# Side-chain replacements in a minibinder for a bacterial peptidase inhibitor

The target is a bacterial peptidase inhibitor: MRKMMTTAAALVFAAGAVTAVGATQAQAATTASHGCDSGYVCLYPGAGWNNDRPTHKYYTYGAHNLSNMYGTYRIFNNQSGGATMQTCTGYNGTGCQGHLPSGWYIDKDMTPINSIVLNRP

The starting minibinder, our first template, is: VRIGAEPQSDEDKRLSIESDVRILRESGADPELYRALLRALRDPSLRRPALAAFVVAGFDDDDVVVDPPQ

In silico complex, binder last:
Amino acid sequence: MRKMMTTAAALVFAAGAVTAVGATQAQAATTASHGCDSGYVCLYPGAGWNNDRPTHKYYTYGAHNLSNMYGTYRIFNNQSGGATMQTCTGYNGTGCQGHLPSGWYIDKDMTPINSIVLNRP
Amino acid sequence: VRIGAEPQSDEDKRLSIESDVRILRESGADPELYRALLRALRDPSLRRPALAAFVVAGFDDDDVVVDPPQ
């Protein structure tokens, strides 16, 4: 289920919606941080930022298969628009758990993880 | 497991409430937890720890350590 934050939210016409052209459904842009550019989900080996050098970066929405992921990685969701991401024990985005919000990071044992999903906002 | 969030601008904070609501809906949270989280979303001092706990529960992780705000 892709609950799109409808861009139509219409704004509604809320009074004073001069900026309504994109304001009410505007998706916040994130700022590049820890070597992870805006719009990306980045993975860092270990329980930290690896000197701001992620070893994996993902941009397109949908599933991304992983290989040879052993041990703890920091997952940093730097996607724009409030997009979430999930880790999945199967390939191709099957068996997914959790929802990591944009702007958040979690240190997670990636050994059982075989894909991640970047969800549309 | 360690969890935290990067600082956000005031506009990002406003829009992240919408993201938090989406997470609650998509995660199928227990009705009591859902109502508690909705209350916490309106109180900035409770929002971060409540969402962190919810996110970690969704990943089925334990021993949560929430980093302080930066």

Every structure and effect described here rests on a model's prediction of the interface, not on measurement.

## R2K, I3V, D12E

What do conservative replacements in the binder's first strand (R2K, I3V) and first helix (D12E) achieve? The predicted effect is negative. Neither template nor mutant is placed reliably on the target, so contacts cannot tell us why.

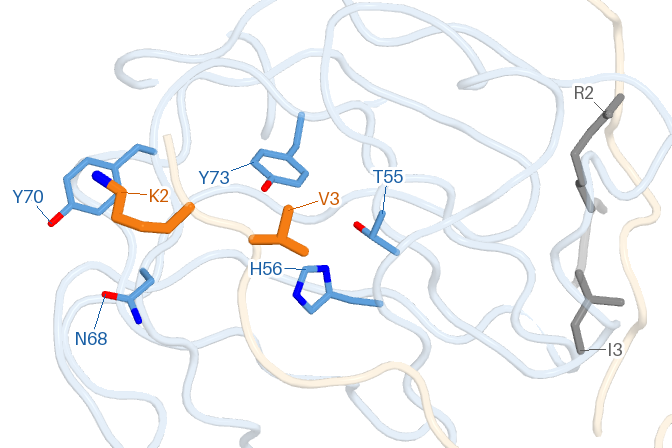
R2K and I3V near target T55, H56 and Y70, with old side chains gray, new ones orange and target residues blue. These views use one predicted model apiece and draw its polar contacts as dashes; some don't hold up in repeat predictions, and the text doesn't count them.

## Q8Y, E18R, A52K

How about an aromatic loop residue, Q8Y, with positive charges on two helices, E18R and A52K? This is computed to be unfavorable. The docking stays uncertain, and we keep the starting template.

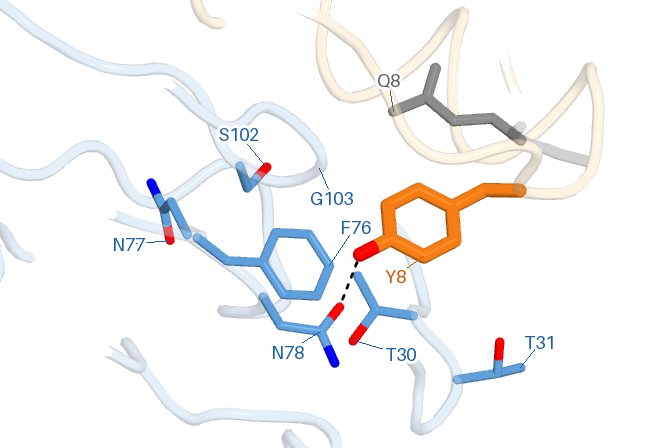
Q8Y with target F76, N78 and S102.

## G4R, E18L, R22N

What if the strand takes G4R while the first helix takes E18L and R22N? The mutant comes out behind in the prediction. A flexible glycine and two helix charges are gone, but there are no dependable contacts to interpret.

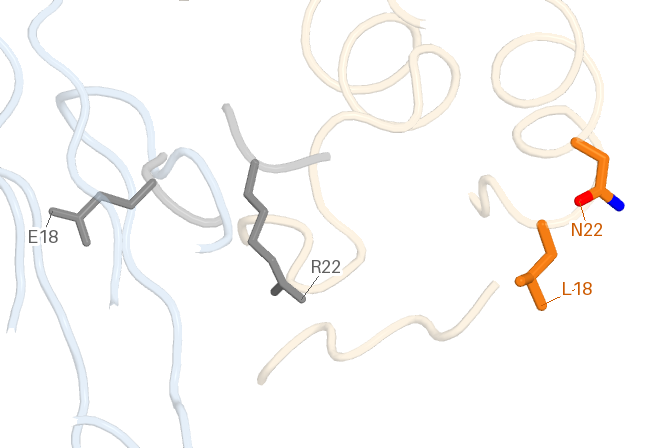
R22N and E18L, with no target residue nearby.

## E6D, E18R, D61L

Do the loop replacements E6D and D61L combine well with E18R? They are expected to hurt. Position 6 stays acidic, only shorter, and the binder still has no settled site.

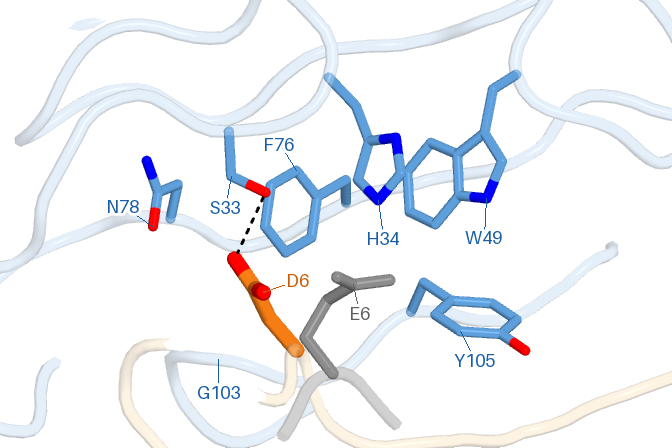
E6D with target F76, N78 and G103.

## V1W, R2P, R22P

What happens when V1W accompanies two prolines, R2P and R22P? The predicted effect is negative, again without a trustworthy placement. Proline lacks a backbone NH, so it may disturb both strand and helix.

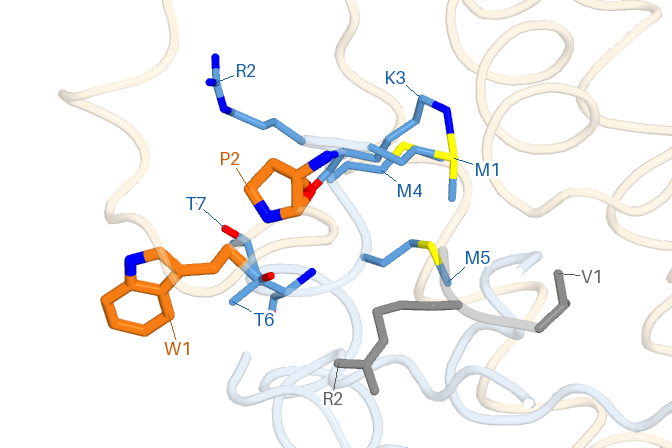
R2P and V1W beside target residues M1 to T7.

## V1Y, R22L, F59T

Suppose V1Y and R22L join F59T, which removes a ring from the third helix? The combination is computed to be unfavorable. The modelled complex is too uncertain to supply a reason.

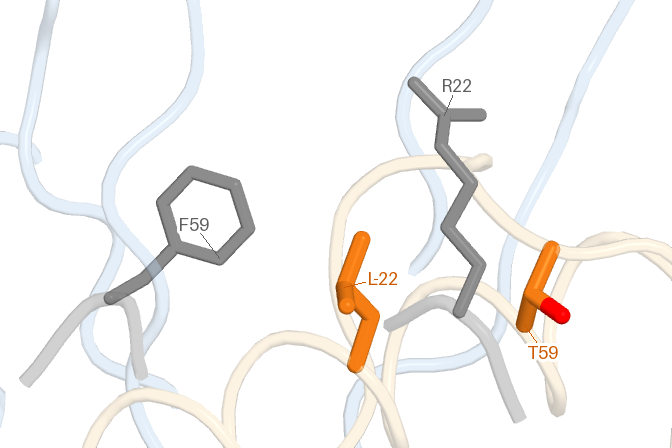
F59T and R22L, with no target residue in range.

## R2F, I23Q, E26Q

Does a greasier strand, through R2F, go well with the helix glutamines I23Q and E26Q? The prediction puts this mutant behind. Neither design offers reliable contacts to compare.

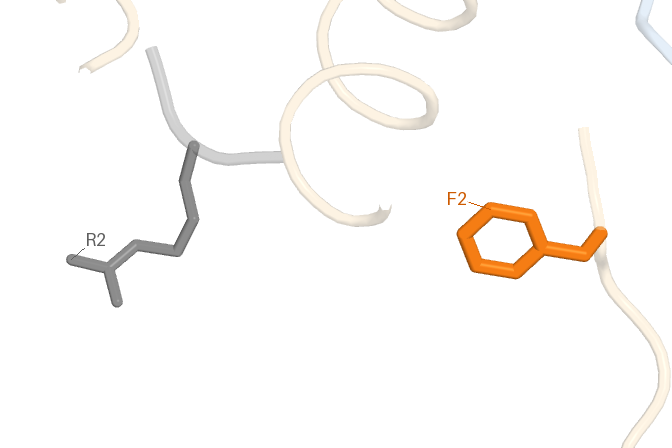
R2F, without neighboring target residues.

## G4S, E26L

What of a small side chain in the strand, G4S, and one acid fewer in the first helix, E26L? The pair is expected to hurt, and where the binder sits remains unresolved.

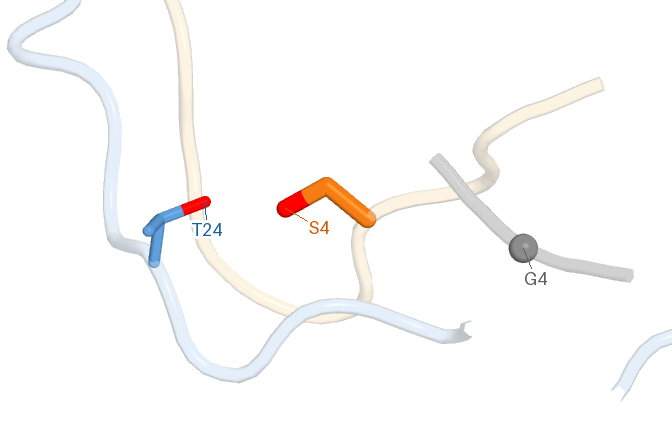
G4S with target T24.

## I3N, D12L, S19R

And if I3N makes the strand more polar while the first helix takes D12L and S19R? The computed effect is unfavorable. No credible interface appears to explain it, and the starting design remains the template.

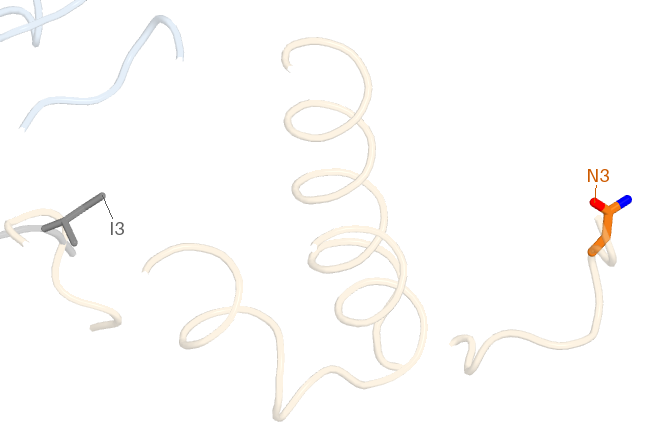
I3N, with no target residue close by.

## A5S, E6R, V55I

What follows from A5S in the strand, the charge reversal E6R just beyond it, and V55I in the third helix? The modelled interface improves greatly, and this mutant becomes the template.

The binder now has a definite site. Its S5 rests against target W104, and I55 meets target P101 and W104. Binder R6 lies along target F76 and G103, hydrogen-bonds to target N78, and pairs its backbone with that of G103.

Arginine plausibly suits this spot because its long stem can cover an aromatic ring while its tip donates hydrogen bonds, a combination that neither glutamate nor aspartate offers. Isoleucine adds nonpolar surface against two rings. Since the three replacements arrive together, none can claim the gain alone.

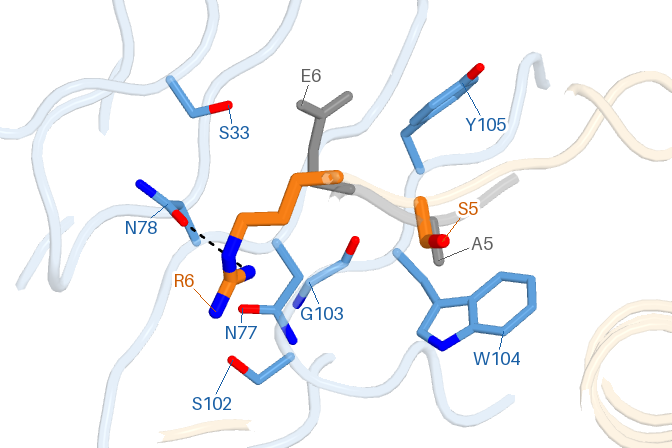
E6R and A5S with target N78, G103 and W104.

## L15A, S19T, R48F

How do L15A and S19T in the first helix fare with R48F in the third? They come out far ahead in the prediction, and all are carried forward.

Binder S19 only grazes target P101, whereas T19 hydrogen-bonds to the backbone of target G82. The small A15 skims target G81, which L15 presses against, and F48 takes over the arginine's contact with target W104.

The binder also shifts, bringing its L51, F54 and I55 against target P101, H99 and L100, respectively. It gives up contacts with target Q97 and H34, and the salt bridge from its D61 to target K108. Better nonpolar packing may outweigh those losses, though no single replacement is isolated.

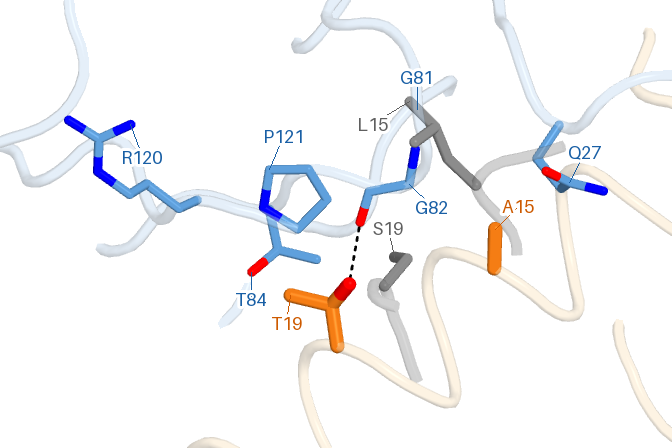
S19T and L15A with target G81, G82 and T84.

## L24F, Q70M

What do L24F in the first helix and Q70M at the chain's end do? The modelled interface deteriorates sharply. Neither residue at position 24 holds a target contact, and position 70 merely trades a brush with target Y105 for one with H34.

Elsewhere, binder V1 and F59 gain contacts, but L51 leaves target P101 and I55 leaves target L100. The bulkier F24 may disturb the helices indirectly; the local contacts do not explain so large a loss.

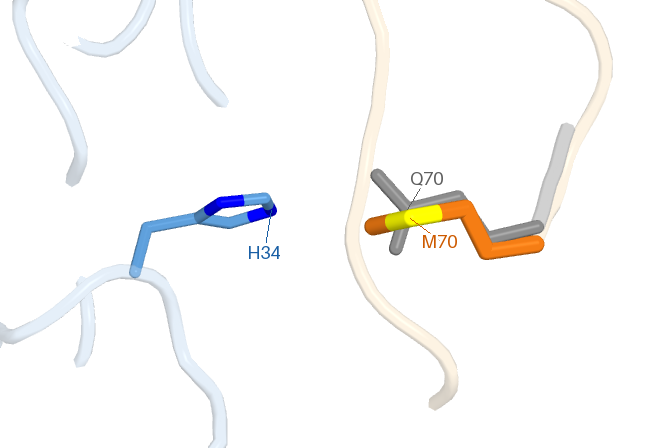
Q70M with target H34.

## G4V, R22Y

Can the strand take G4V while the first helix takes R22Y? The predicted effect is strongly negative. In the template, G4 shares a backbone hydrogen bond with target Y105, and R22 just reaches target P121. The mutant has no reliable placement. Valine normally suits strands, so perhaps this pairing leaves little room for a side chain.

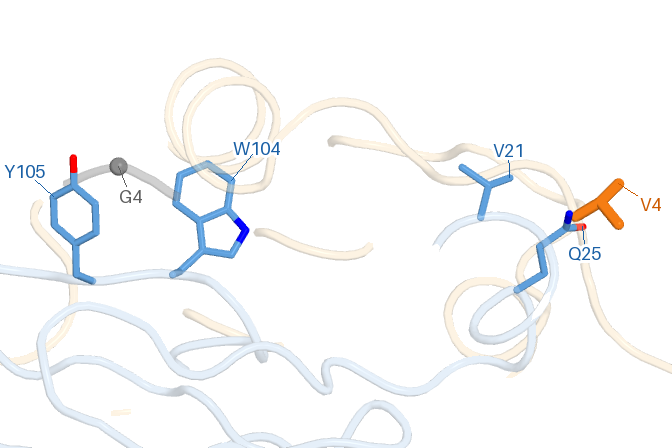
G4V with target W104 and Y105.

## D12S, L51G, I55V

What if we trim three helix side chains through D12S, L51G and I55V? This is expected to hurt badly. Binder D12 has no lasting target contact, but L51 and I55 both cover target P101 and W104, and I55 also reaches target L100. The mutant no longer docks convincingly, probably because it loses nonpolar bulk there, and glycine may also loosen the helix.

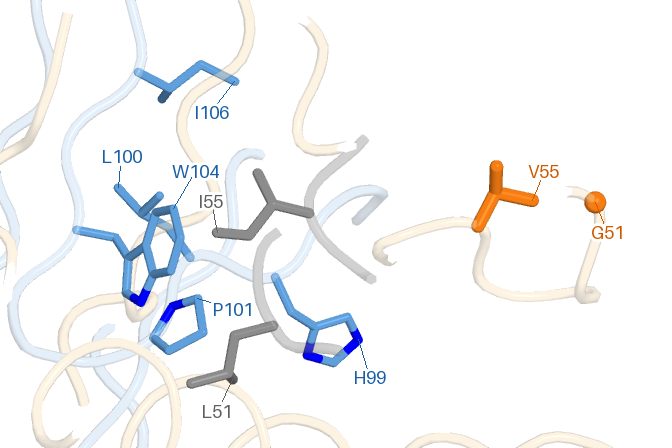
I55V and L51G with target L100, P101 and W104.

## R2E, D20P, R22H

How does reversing a strand charge, R2E, work alongside D20P and R22H? It is computed to be highly unfavorable. Binder R2 sits near the like-charged target R74. E2 turns that into a salt bridge and keeps the backbone bond to target D107, but now faces that residue's negative charge.

Binder positions 20 and 22 lose their faint contacts, and the binder moves. Despite new contacts for its A53 and F59, it loses those of T19, L51 and F54 with target G82, P101 and H99. A proline within the first helix is a plausible cause.

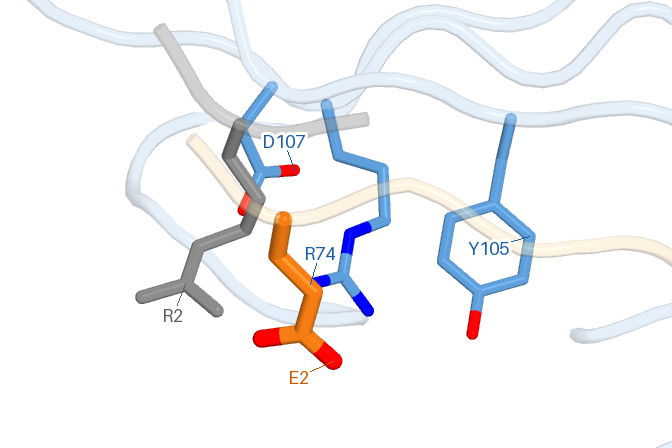
R2E with target R74, Y105 and D107.

## D20M, I55R

What if D20M removes a charge from one helix and I55R adds one to another? The mutant falls far behind in the prediction. Binder M20 settles against target P101, which D20 only grazes. However, R55 keeps none of the isoleucine's contacts, and binder L51 and A52 let go of target W104. That nonpolar patch probably accommodates a long, charged side chain poorly.

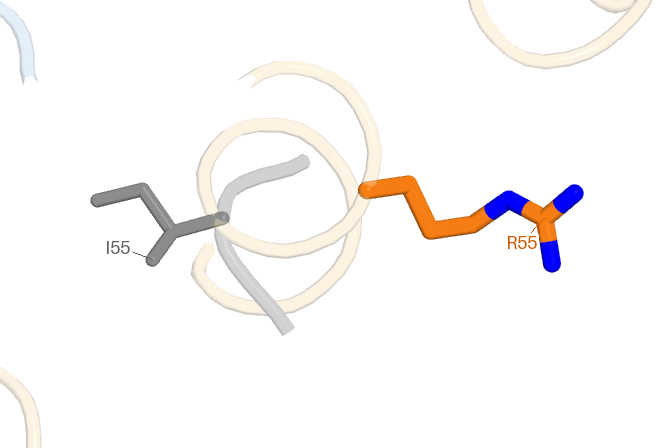
I55R, with no target residue drawn.

## V1W, G4L, E11Y

Would larger residues serve, with V1W and G4L in the strand and E11Y in the first helix? The modelled interface deteriorates severely. In the template, V1 touches target I106, G4 pairs with target Y105, and E11 has no steady partner. The mutant loses its defined position, which suggests crowding along the strand.

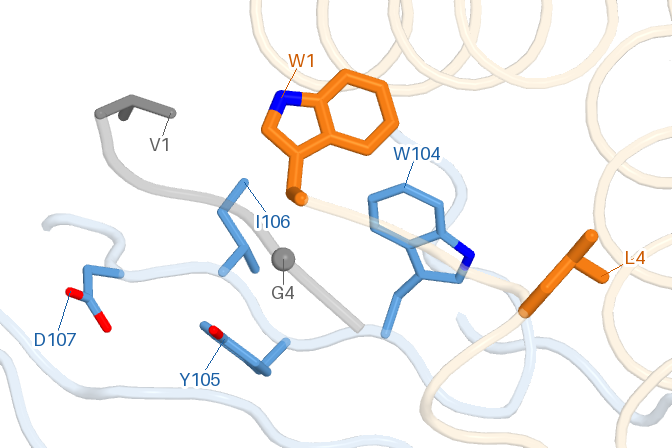
G4L and V1W with target Y105, I106 and D107.

## G4A, F59M

What about adding just a methyl group, G4A, together with F59M? The predicted effect is strongly negative, and the docking becomes uncertain. The template's F59 nestles among target G98, H99, L100, I106 and K108, a site that flexible methionine may fill less well. Alanine could also disturb the backbone pairing with target Y105. We cannot separate the two.

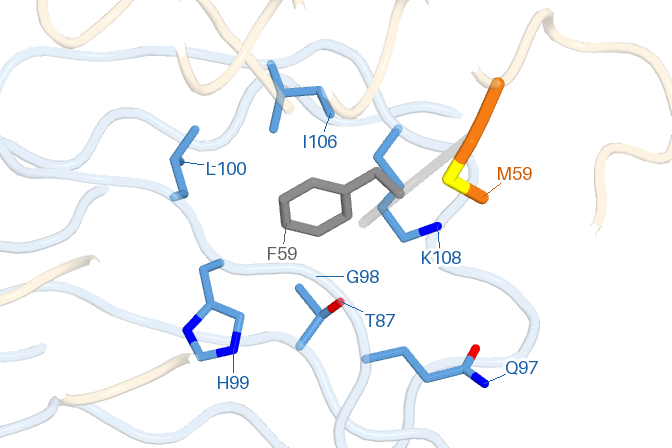
F59M with target H99, L100, I106 and K108.

## D20A, D60G

What comes of removing two acids, by D20A in the first helix and D60G in a loop? This is expected to help, and both replacements are kept.

Binder D20 lightly touches target T84 and P101, while A20, D60 and G60 make no steady contact. Elsewhere, binder A15 closes onto target G81 and F59 onto target Q97, although L51 leaves target P101. Shedding an unpaired charge near the interface may lower the cost of excluding water, but direct contacts do not explain the gain.

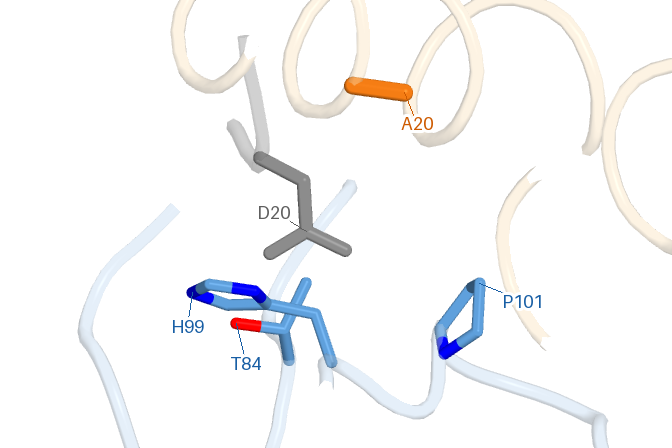
D20A with target T84, H99 and P101.

## The resulting design

The best design overall carries A5S, E6R, L15A, S19T, D20A, R48F, V55I and D60G, and comes out far ahead of the start in the prediction: VRIGSRPQSDEDKRASIETAVRILRESGADPELYRALLRALRDPSLRFPALAAFIVAGFGDDDVVVDPPQ

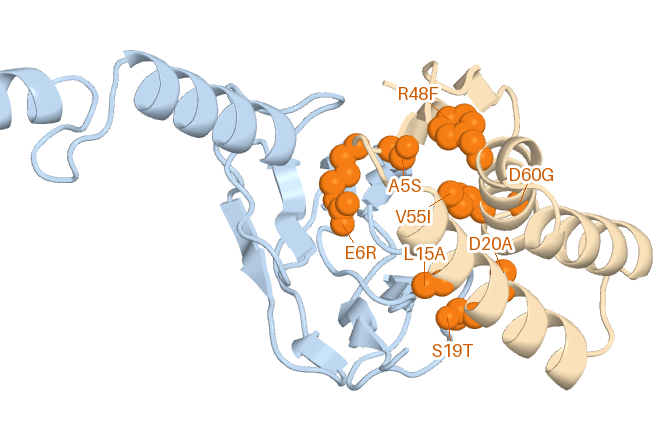
The whole complex, with the target pale blue, the binder pale orange and side chains that differ from the start as orange spheres.

So what does this target want? The predictions favor a binder strand and adjoining loop whose backbone at positions 2, 4 and 6 pairs with target D107, Y105 and G103. They favor glycine at 4, arginine at 6 reaching target F76 and N78, and small helix residues, A15 and T19, against target G81 and G82.

They also favor a nonpolar third helix. Binder F48, L51, A52 and I55 gather on target W104, F54 covers target H99 and P101, and the aromatic F59 sits by target L100 and I106.

The predictions argue against a side chain at position 4, charge at 55, trimming the third helix's packing residues, and prolines in the first helix. Each of these preferences is inferred from mutants carrying several replacements at once.